The target is a DUF2087 domain-containing protein from Mycoplasmatota. The site in question is a patch of helices and neighbouring loops, where hydrophobic side chains lie among polar and charged ones. The binder is a 125-residue nanobody, which reaches the site with its three variable loops, CDR1, CDR2 and CDR3.

Target sequence: MMKFDISEIDKEEAVKRYVESISPLKLKVFPKKEKQKVILLQLIIQLFDQKMKYNESEINDILKPVYNDYVIIRRYLVDYKFLGRLDNGKLYWVEDRKEI

Starting nanobody: QVQLVESGGGSVQAGGSLRLSCAASGYTGSVKTMGWFRQAPGKEREGVAALIIFVRDGYYADSVKGRFTVSLDNAKNTVYLQMNSLKPEDTALYYCAAKTVMRDNPLDPSSYDYWGQGTQVTVSA

Folding the sequences together gives this model.
Amino acid sequence: MMKFDISEIDKEEAVKRYVESISPLKLKVFPKKEKQKVILLQLIIQLFDQKMKYNESEINDILKPVYNDYVIIRRYLVDYKFLGRLDNGKLYWVEDRKEI
Amino acid sequence: QVQLVESGGGSVQAGGSLRLSCAASGYTGSVKTMGWFRQAPGKEREGVAALIIFVRDGYYADSVKGRFTVSLDNAKNTVYLQMNSLKPEDTALYYCAAKTVMRDNPLDPSSYDYWGQGTQVTVSA
């Protein structure tokens, strides 16, 4: 897992550059640089309840309004360990990454 | 799993100010949005102000914009509602609430999971 020193200023700058609206959450574009990706994924994972389990359709329904290519967002959430899933993809859950 | 305790309510004359506090305890790391709601006698509970914690962005009902400010002391897990230029119409029981997902309208009470017991605000003419 990549580690970055992410400040409140970093979050503000990423939101200004990549986010169209917060409530509802909608992106302008998804970042290419790793630090910016992590910031956006930290934001996006907050759409999901840490106490719930999800099937893939439920994940997709939550992500569809966020970005046109919601599948790549789902893939990044899993690859960067924000979401866990079974190997068969039938169950997803939020990983406990702590820190706000 | 999250407990919320409001304080700072009271009586004040119109034009005055009050600052409400909401101390959160328990599993507070799961909280994504904190909101302030109010209910006057015979009326439905309505959203007043809310804070989306990650971005520290405040959302306000039109009736309180420019007069009320929501803020966060993350070190104390405490959210504040600064209420200025108070009006008799602001008289209500004020509730703090928290939710664990950053979805739905932050001023919609039905989306909130945890609630305090309320603190009374009375504004006399």

Residues are numbered sequentially along each chain, not by an antibody scheme. All structures and binding outcomes here are computed predictions, not measurements.

At the start, the binder's Phe54 lies against target Lys11, Gln42, Leu43 and Gln46, while its Met102 forms a backbone-to-backbone hydrogen bond with that same Gln46. Each step mutates the template, meaning the best design so far.

## Step 1: Positions 54, 55 and 103

In the model, Phe54 to Gly, Val55 to Tyr and Arg103 to Tyr together appear to compromise binding severely. The variant cannot be placed reliably on the target. Glycine removes the ring at 54, tyrosine adds bulk where Val55 met target Ile22, and Arg103 is no longer there to hydrogen-bond to the backbone of target Leu47. Any of these could be responsible, and none is kept.

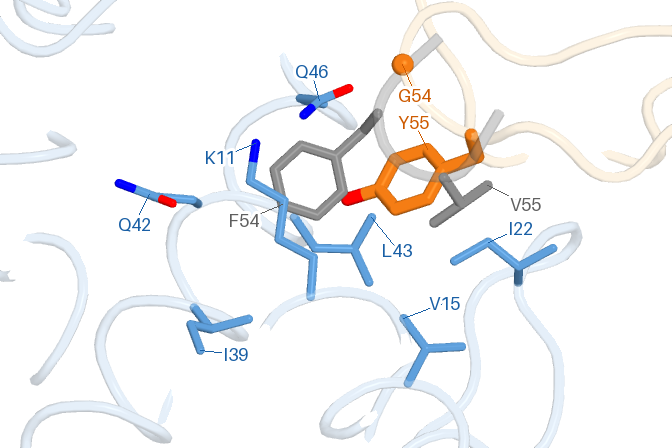
Phe54 to Gly and Val55 to Tyr, with old side chains in gray, new ones in orange, and target residues including Lys11, Ile22, Leu43 and Gln46 in blue. Here and below, any dashes link polar atoms that lie close in one sampled model; only those that persist from model to model count as bonds in the text.

## Step 2: Met102 to Leu

Within CDR3, changing Met102 to Leu increases predicted affinity. Leucine keeps the contact and backbone hydrogen bond with target Gln46 but gives up methionine's reach to Leu25 and Leu43. The contacts don't explain the gain, though a less flexible side chain may cost less to hold in place. This variant becomes the template.

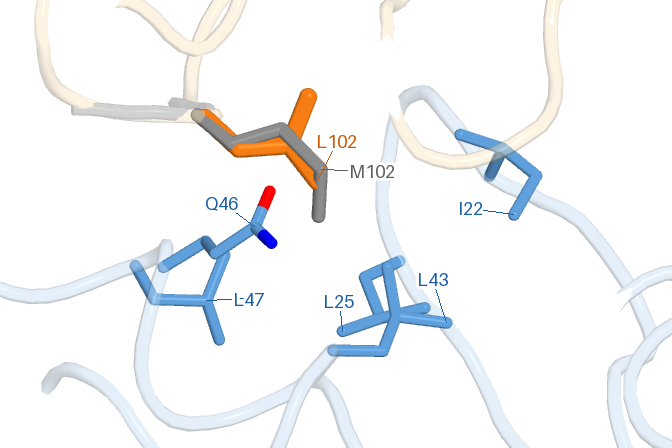
Met102 to Leu, near target Leu25, Leu43, Gln46 and Leu47.

## Step 3: Leu102 to Val

The computed outcome for Leu102 to Val, compared with the template, is a loss. Valine makes the same contact and hydrogen bond with target Gln46, so the cause is not obvious. Its shorter side chain, branched next to the backbone, may suit the loop less well. Leucine stays.

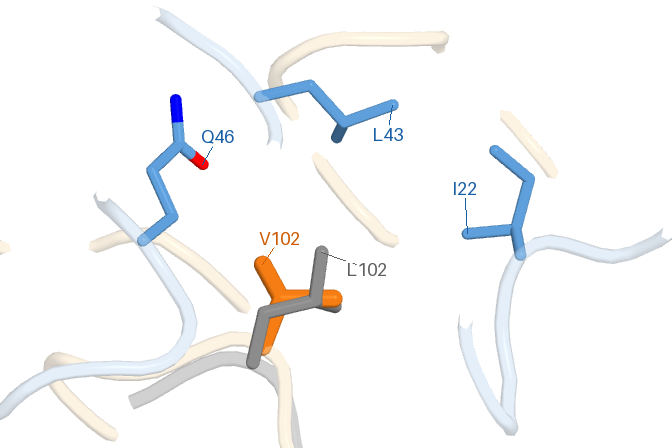
Leu102 to Val, beside target Ile22, Leu43 and Gln46.

## Step 4: Lys32 to Leu

When Lys32 to Leu is introduced, predicted binding is greatly weakened. This CDR1 residue still meets target Gln46 and now also touches Arg97. Both are polar, so a purely hydrophobic side chain is plausibly a poor neighbour. The template keeps lysine.

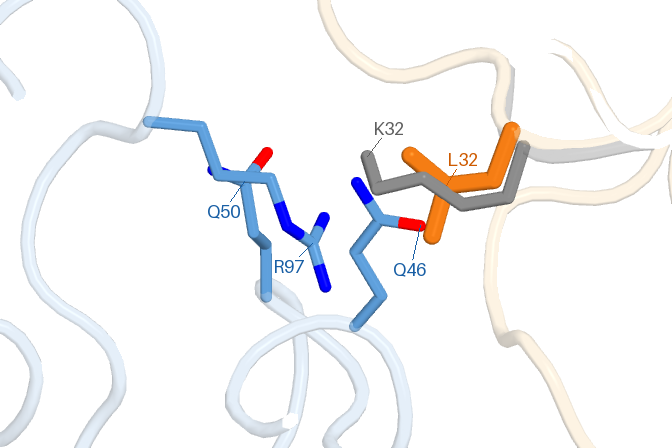
Lys32 to Leu, with target Gln46, Gln50 and Arg97.

## Step 5: Positions 32, 54 and 102

All told, the variant with Lys32 to Arg, Phe54 to Leu and Leu102 to Met is expected to bind more weakly. Arg32 stays against target Gln46. Leu54 loses target Ile39 but gains a hydrogen bond from its backbone to Lys11, and Met102 spreads onto target Leu25, Leu43 and Leu47. Extra contacts evidently need not mean a better design. Undoing step 2 probably contributes, as may losing the ring, and the set is dropped.

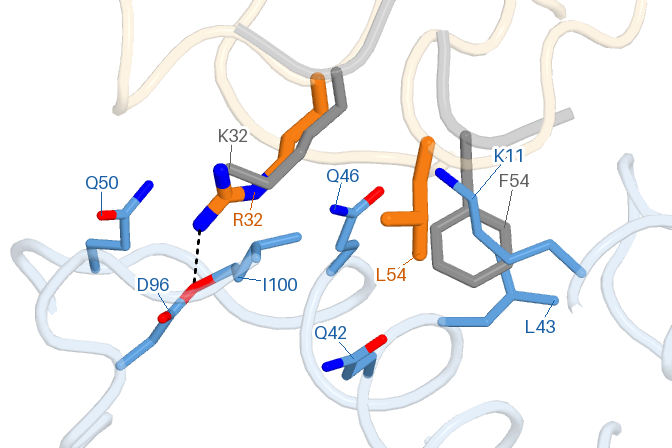
Phe54 to Leu and Lys32 to Arg, among target residues including Lys11, Gln42, Leu43 and Gln46.

## Step 6: Val101 to Tyr

By the prediction, Val101 to Tyr appears to compromise binding. In CDR3, valine nestles against target Leu47, Phe48 and Asp49, whereas tyrosine retains only Asp49, suggesting that the ring is too large to settle there. A new salt bridge between binder Asp113 and target Lys51 does not make up the difference, so valine remains.

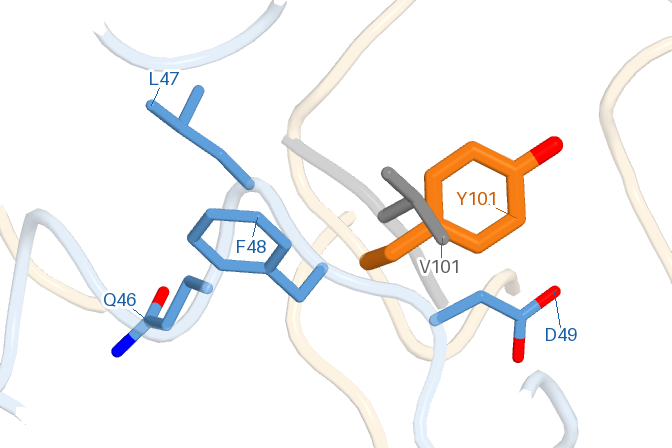
Val101 to Tyr, alongside target Gln46, Leu47, Phe48 and Asp49.

## Step 7: Phe54 to Ile

Within CDR2, changing Phe54 to Ile sharply decreases modelled affinity. In the template, the ring spans target Lys11, Ile39, Gln42, Leu43 and Gln46; with isoleucine, no dependable binding arrangement emerges. Since this mutation comes alone, it suggests that hydrophobicity is not enough and that the flat aromatic shape matters. Phenylalanine stays.

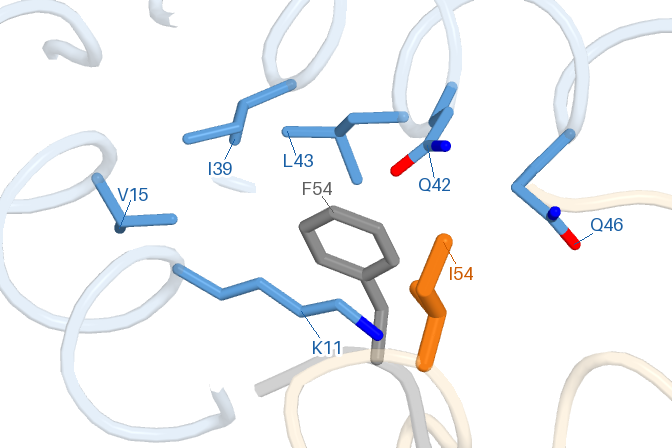
Phe54 to Ile, facing target Lys11, Val15, Ile39, Gln42, Leu43 and Gln46.

## Step 8: Positions 29, 32 and 105

Against the template, the predicted outcome for Gly29 to Ser, Lys32 to Arg and Asn105 to Gly is a gain. Position 29 in CDR1 makes no lasting target contact before or after, and position 105 in CDR3 loses a faint touch on target Ser23. Arg32 preserves both the positive charge and the contact with target Gln46.

Elsewhere, binder Phe54 trades target Gln46 for Val15, and binder Arg103 regains target Ile62. The loops may be settling differently, but no single mutation can take the credit. All three enter the template.

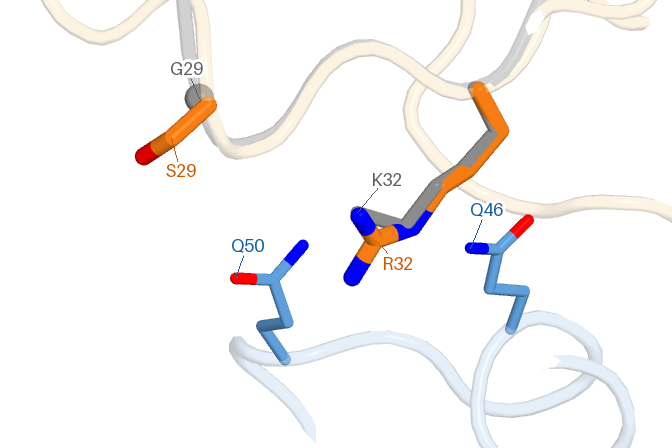
Lys32 to Arg and Gly29 to Ser, with target Gln46 and Gln50.

## Step 9: Tyr114 to Phe

When Tyr114 to Phe is introduced, computed binding is left essentially unchanged. Removing the hydroxyl costs this CDR3 residue its hydrogen bond to target Lys51. That bond seems to be worth little, perhaps because water can satisfy the lysine equally well. The template keeps tyrosine.

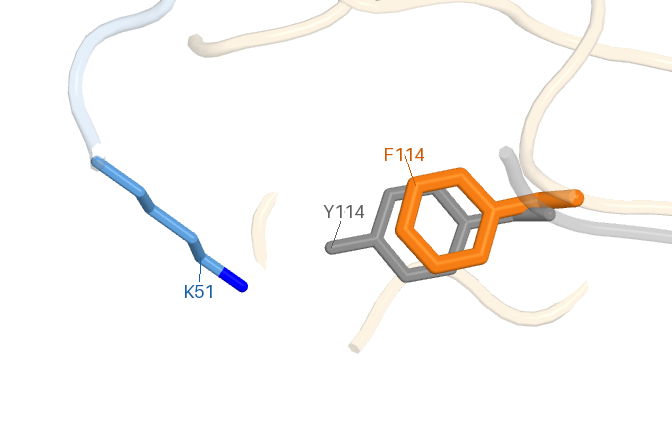
Tyr114 to Phe, next to target Lys51.

## Step 10: Leu102 to Trp

Overall, the Leu102 to Trp variant is predicted to bind far more weakly. Leucine sits backbone to backbone with target Gln46, but with tryptophan the model finds no convincing complex. The large double ring probably cannot fit at such close quarters, and it is not kept.

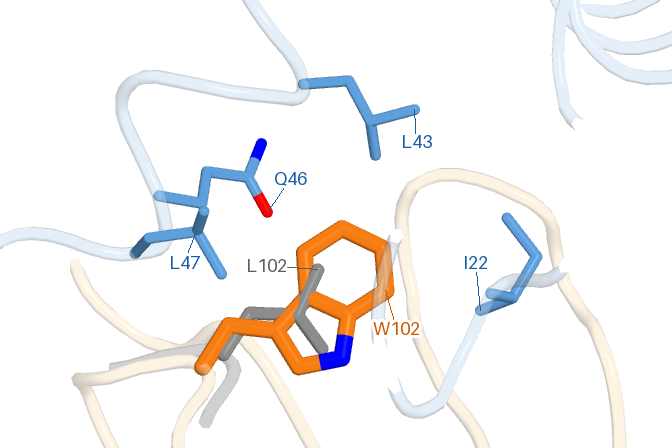
Leu102 to Trp, with target Ile22, Leu43, Gln46 and Leu47.

## Step 11: Positions 32, 52 and 54

In the calculation, Arg32 to Gln, Ile52 to Leu and Phe54 to Glu appear to damage binding badly. The variant's placement is too uncertain to read contacts from. Putting a negative charge where the ring met target Val15 and Leu43 is a likely cause. However, the set also removes a positive charge beside target Gln46 and reshapes a CDR2 side chain that touched target Ile22. The template is unchanged.

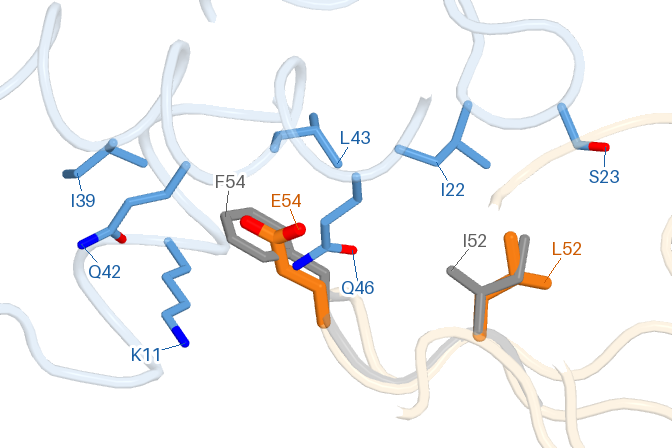
Phe54 to Glu and Ile52 to Leu, laid onto the earlier design's pose near target Lys11, Ile22, Ile39 and Leu43.

## Step 12: Leu102 to Phe

Changing the binder's Leu102 to Phe greatly decreases its predicted affinity. Phenylalanine keeps the backbone hydrogen bond with target Gln46 and even adds Ile22 and Leu43, but binder Phe54 loses target Val15. Bulk at 102 may nudge the neighbouring loop out of its best fit. Leucine is retained.

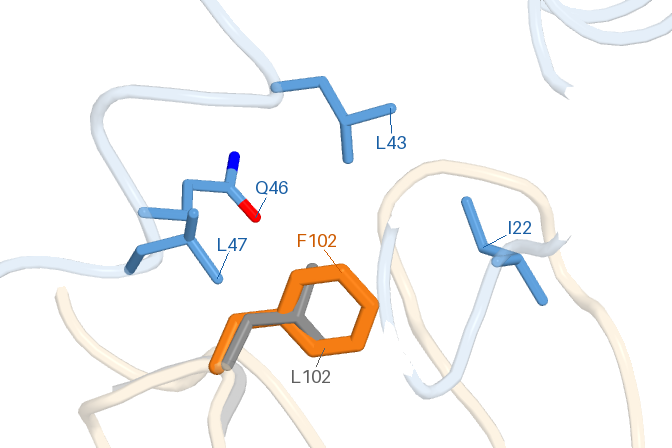
Leu102 to Phe, amid target Ile22, Leu43, Gln46 and Leu47.

## Step 13: Gly58 to Thr

Relative to the template, the modelled outcome for Gly58 to Thr is a gain. Neither residue makes a stable target contact, although nearby binder Val55 shifts from target Ile22 to Lys11. The effect is presumably indirect: threonine allows fewer backbone shapes than glycine and may steady CDR2. Thr58 joins the template.

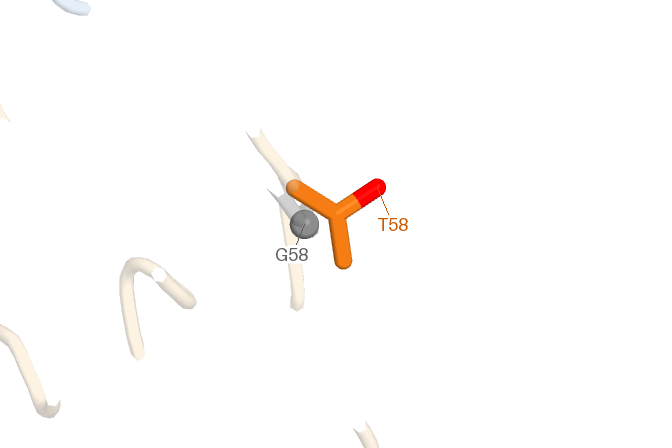
Gly58 to Thr, with no target residue close enough to be drawn.

## Step 14: Positions 54, 56 and 106

When Phe54 to Gln, Arg56 to Asn and Pro106 to Val go into the template, expected binding is drastically weakened. Previously, Arg56 only grazed target Glu8 and Pro106 rested on target Ser23; now there is no trustworthy complex to inspect. Given step 7, losing the aromatic ring is the leading suspect, though it is not isolated here. None is carried forward.

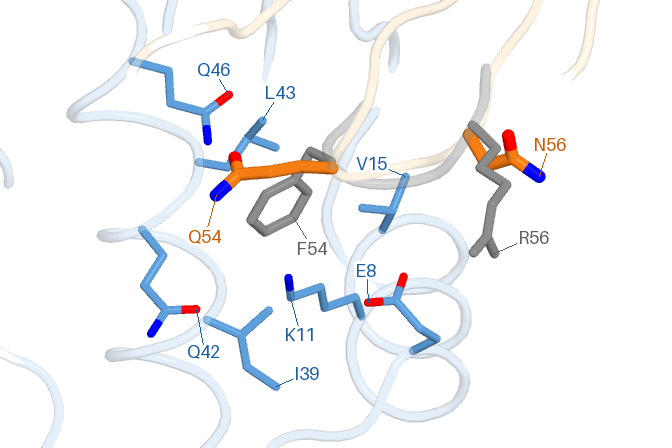
Phe54 to Gln and Arg56 to Asn, laid onto the earlier design's pose near target Glu8, Lys11, Val15 and Leu43.

## Step 15: Positions 57, 103 and 106

On balance, the variant with Asp57 to Val, Arg103 to Lys and Pro106 to Leu is predicted to bind about as well as the template. Position 57 still skims target Ile22, and 106 still meets target Ser23. Lys103 only brushes Ser23, giving up arginine's hydrogen bond to target Leu47 and its packing against Leu47 and Ile62.

Meanwhile, binder Phe54 sheds some hydrophobic contact but gains a backbone hydrogen bond to target Lys11, and binder Arg56 forms a salt bridge with target Glu8. Gains and losses may cancel, and the template stands.

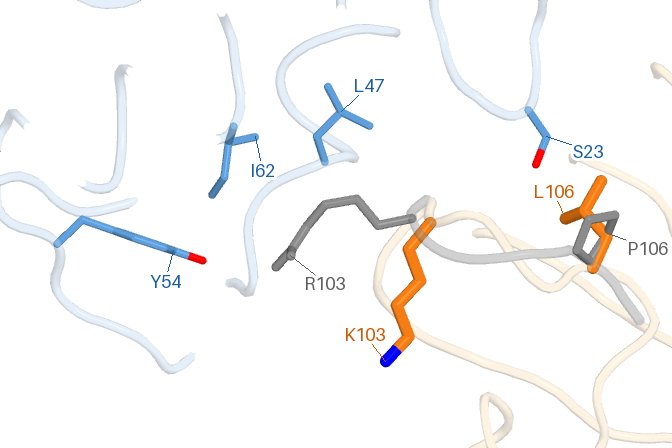
Arg103 to Lys and Pro106 to Leu, with the target's Ser23, Leu47, Tyr54 and Ile62.

## Step 16: Positions 32, 54 and 102

As modelled, Arg32 to His, Phe54 to Trp and Leu102 to Tyr appear to compromise binding heavily. No reliable bound structure results. Tyrosine repeats the aromatic bulk that fared poorly at 102, so this step cannot tell us whether His32 or Trp54 would be tolerated alone. All three are discarded.

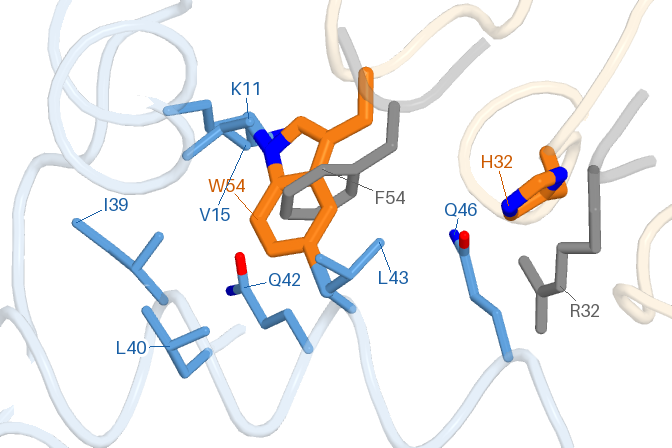
Phe54 to Trp and Arg32 to His, near target residues including Lys11, Ile39, Leu43 and Gln46.

## Step 17: Val101 to Phe

Within the binder, changing Val101 to Phe decreases computed affinity. Like tyrosine, phenylalanine keeps target Asp49 but loses Leu47 and Phe48. That points to the ring's size, more than tyrosine's hydroxyl, as the problem. Valine stays.

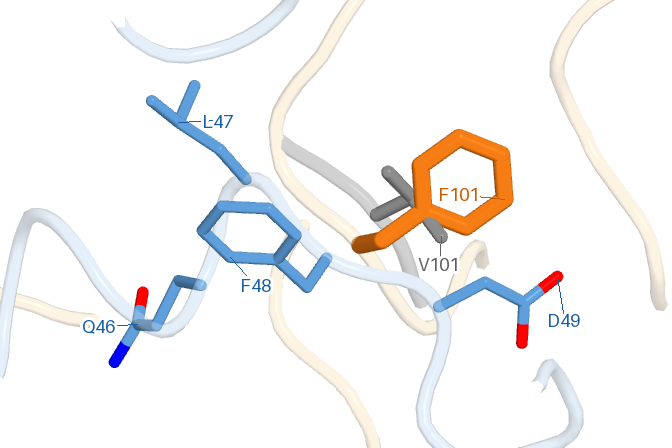
Val101 to Phe, beside target Gln46, Leu47, Phe48 and Asp49.

## Step 18: Positions 57, 99 and 111

Compared with the template, the predicted outcome for Asp57 to Ile, Lys99 to Met and Ser111 to Asn is a gain. In CDR2, Ile57 settles against target Ile22, a hydrophobic partner that aspartate hardly reached. Positions 99 and 111 in CDR3 have no lasting target contact in either form.

Elsewhere, binder Leu102 picks up target Leu47, Arg56 meets target Glu8, and the Phe54 backbone hydrogen-bonds to target Lys11, while some other CDR2 contacts lapse. Ile57 is an appealing explanation, but its effect cannot be separated from the others. All three are kept.

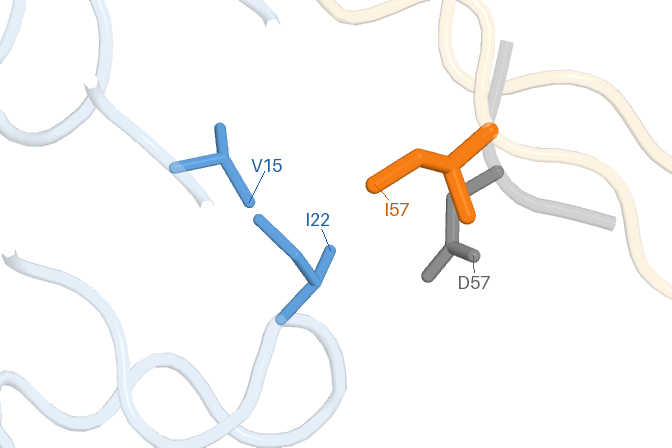
Asp57 to Ile, with target Val15 and Ile22.

## What this target wants

The best design is the one from step 18, which is predicted to bind far better than the start and has a confidently modelled interface. It carries Gly29 to Ser, Lys32 to Arg, Asp57 to Ile, Gly58 to Thr, Lys99 to Met, Met102 to Leu, Asn105 to Gly and Ser111 to Asn.

Final sequence: QVQLVESGGGSVQAGGSLRLSCAASGYTSSVRTMGWFRQAPGKEREGVAALIIFVRITYYADSVKGRFTVSLDNAKNTVYLQMNSLKPEDTALYYCAAMTVLRDGPLDPSNYDYWGQGTQVTVSA

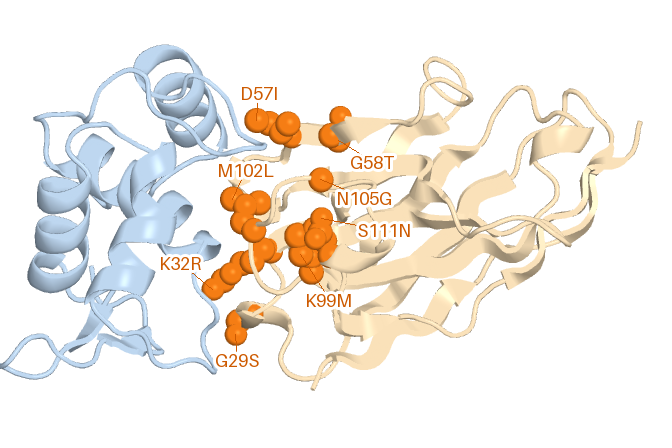
The whole final complex, with the target in pale blue, the binder in pale orange, and side chains that differ from the start as orange spheres.

The predictions favor an interface built on binder positions 54, 101 and 102. At 54, they favor phenylalanine lying across target Lys11, Ile39, Gln42 and Leu43. At 101, compact valine suits target Leu47, Phe48 and Asp49. At 102, whose backbone pairs with target Gln46, leucine does better than the smaller, longer or aromatic side chains tried.

Around that core, they favor a long, positively charged residue at 32, beside target Gln46, and threonine over glycine at 58. The best design also sets Ile57 against target Ile22, pairs Arg56 with target Glu8, and hydrogen-bonds to target Ser23 through Asp104 and the Gly105 backbone, though none of these interactions is tested alone. The hydrogen bond from binder Tyr114 looks dispensable.

The changes to avoid, on these predictions, are replacing Phe54, putting leucine at 32, and crowding 101 or 102 with an aromatic ring.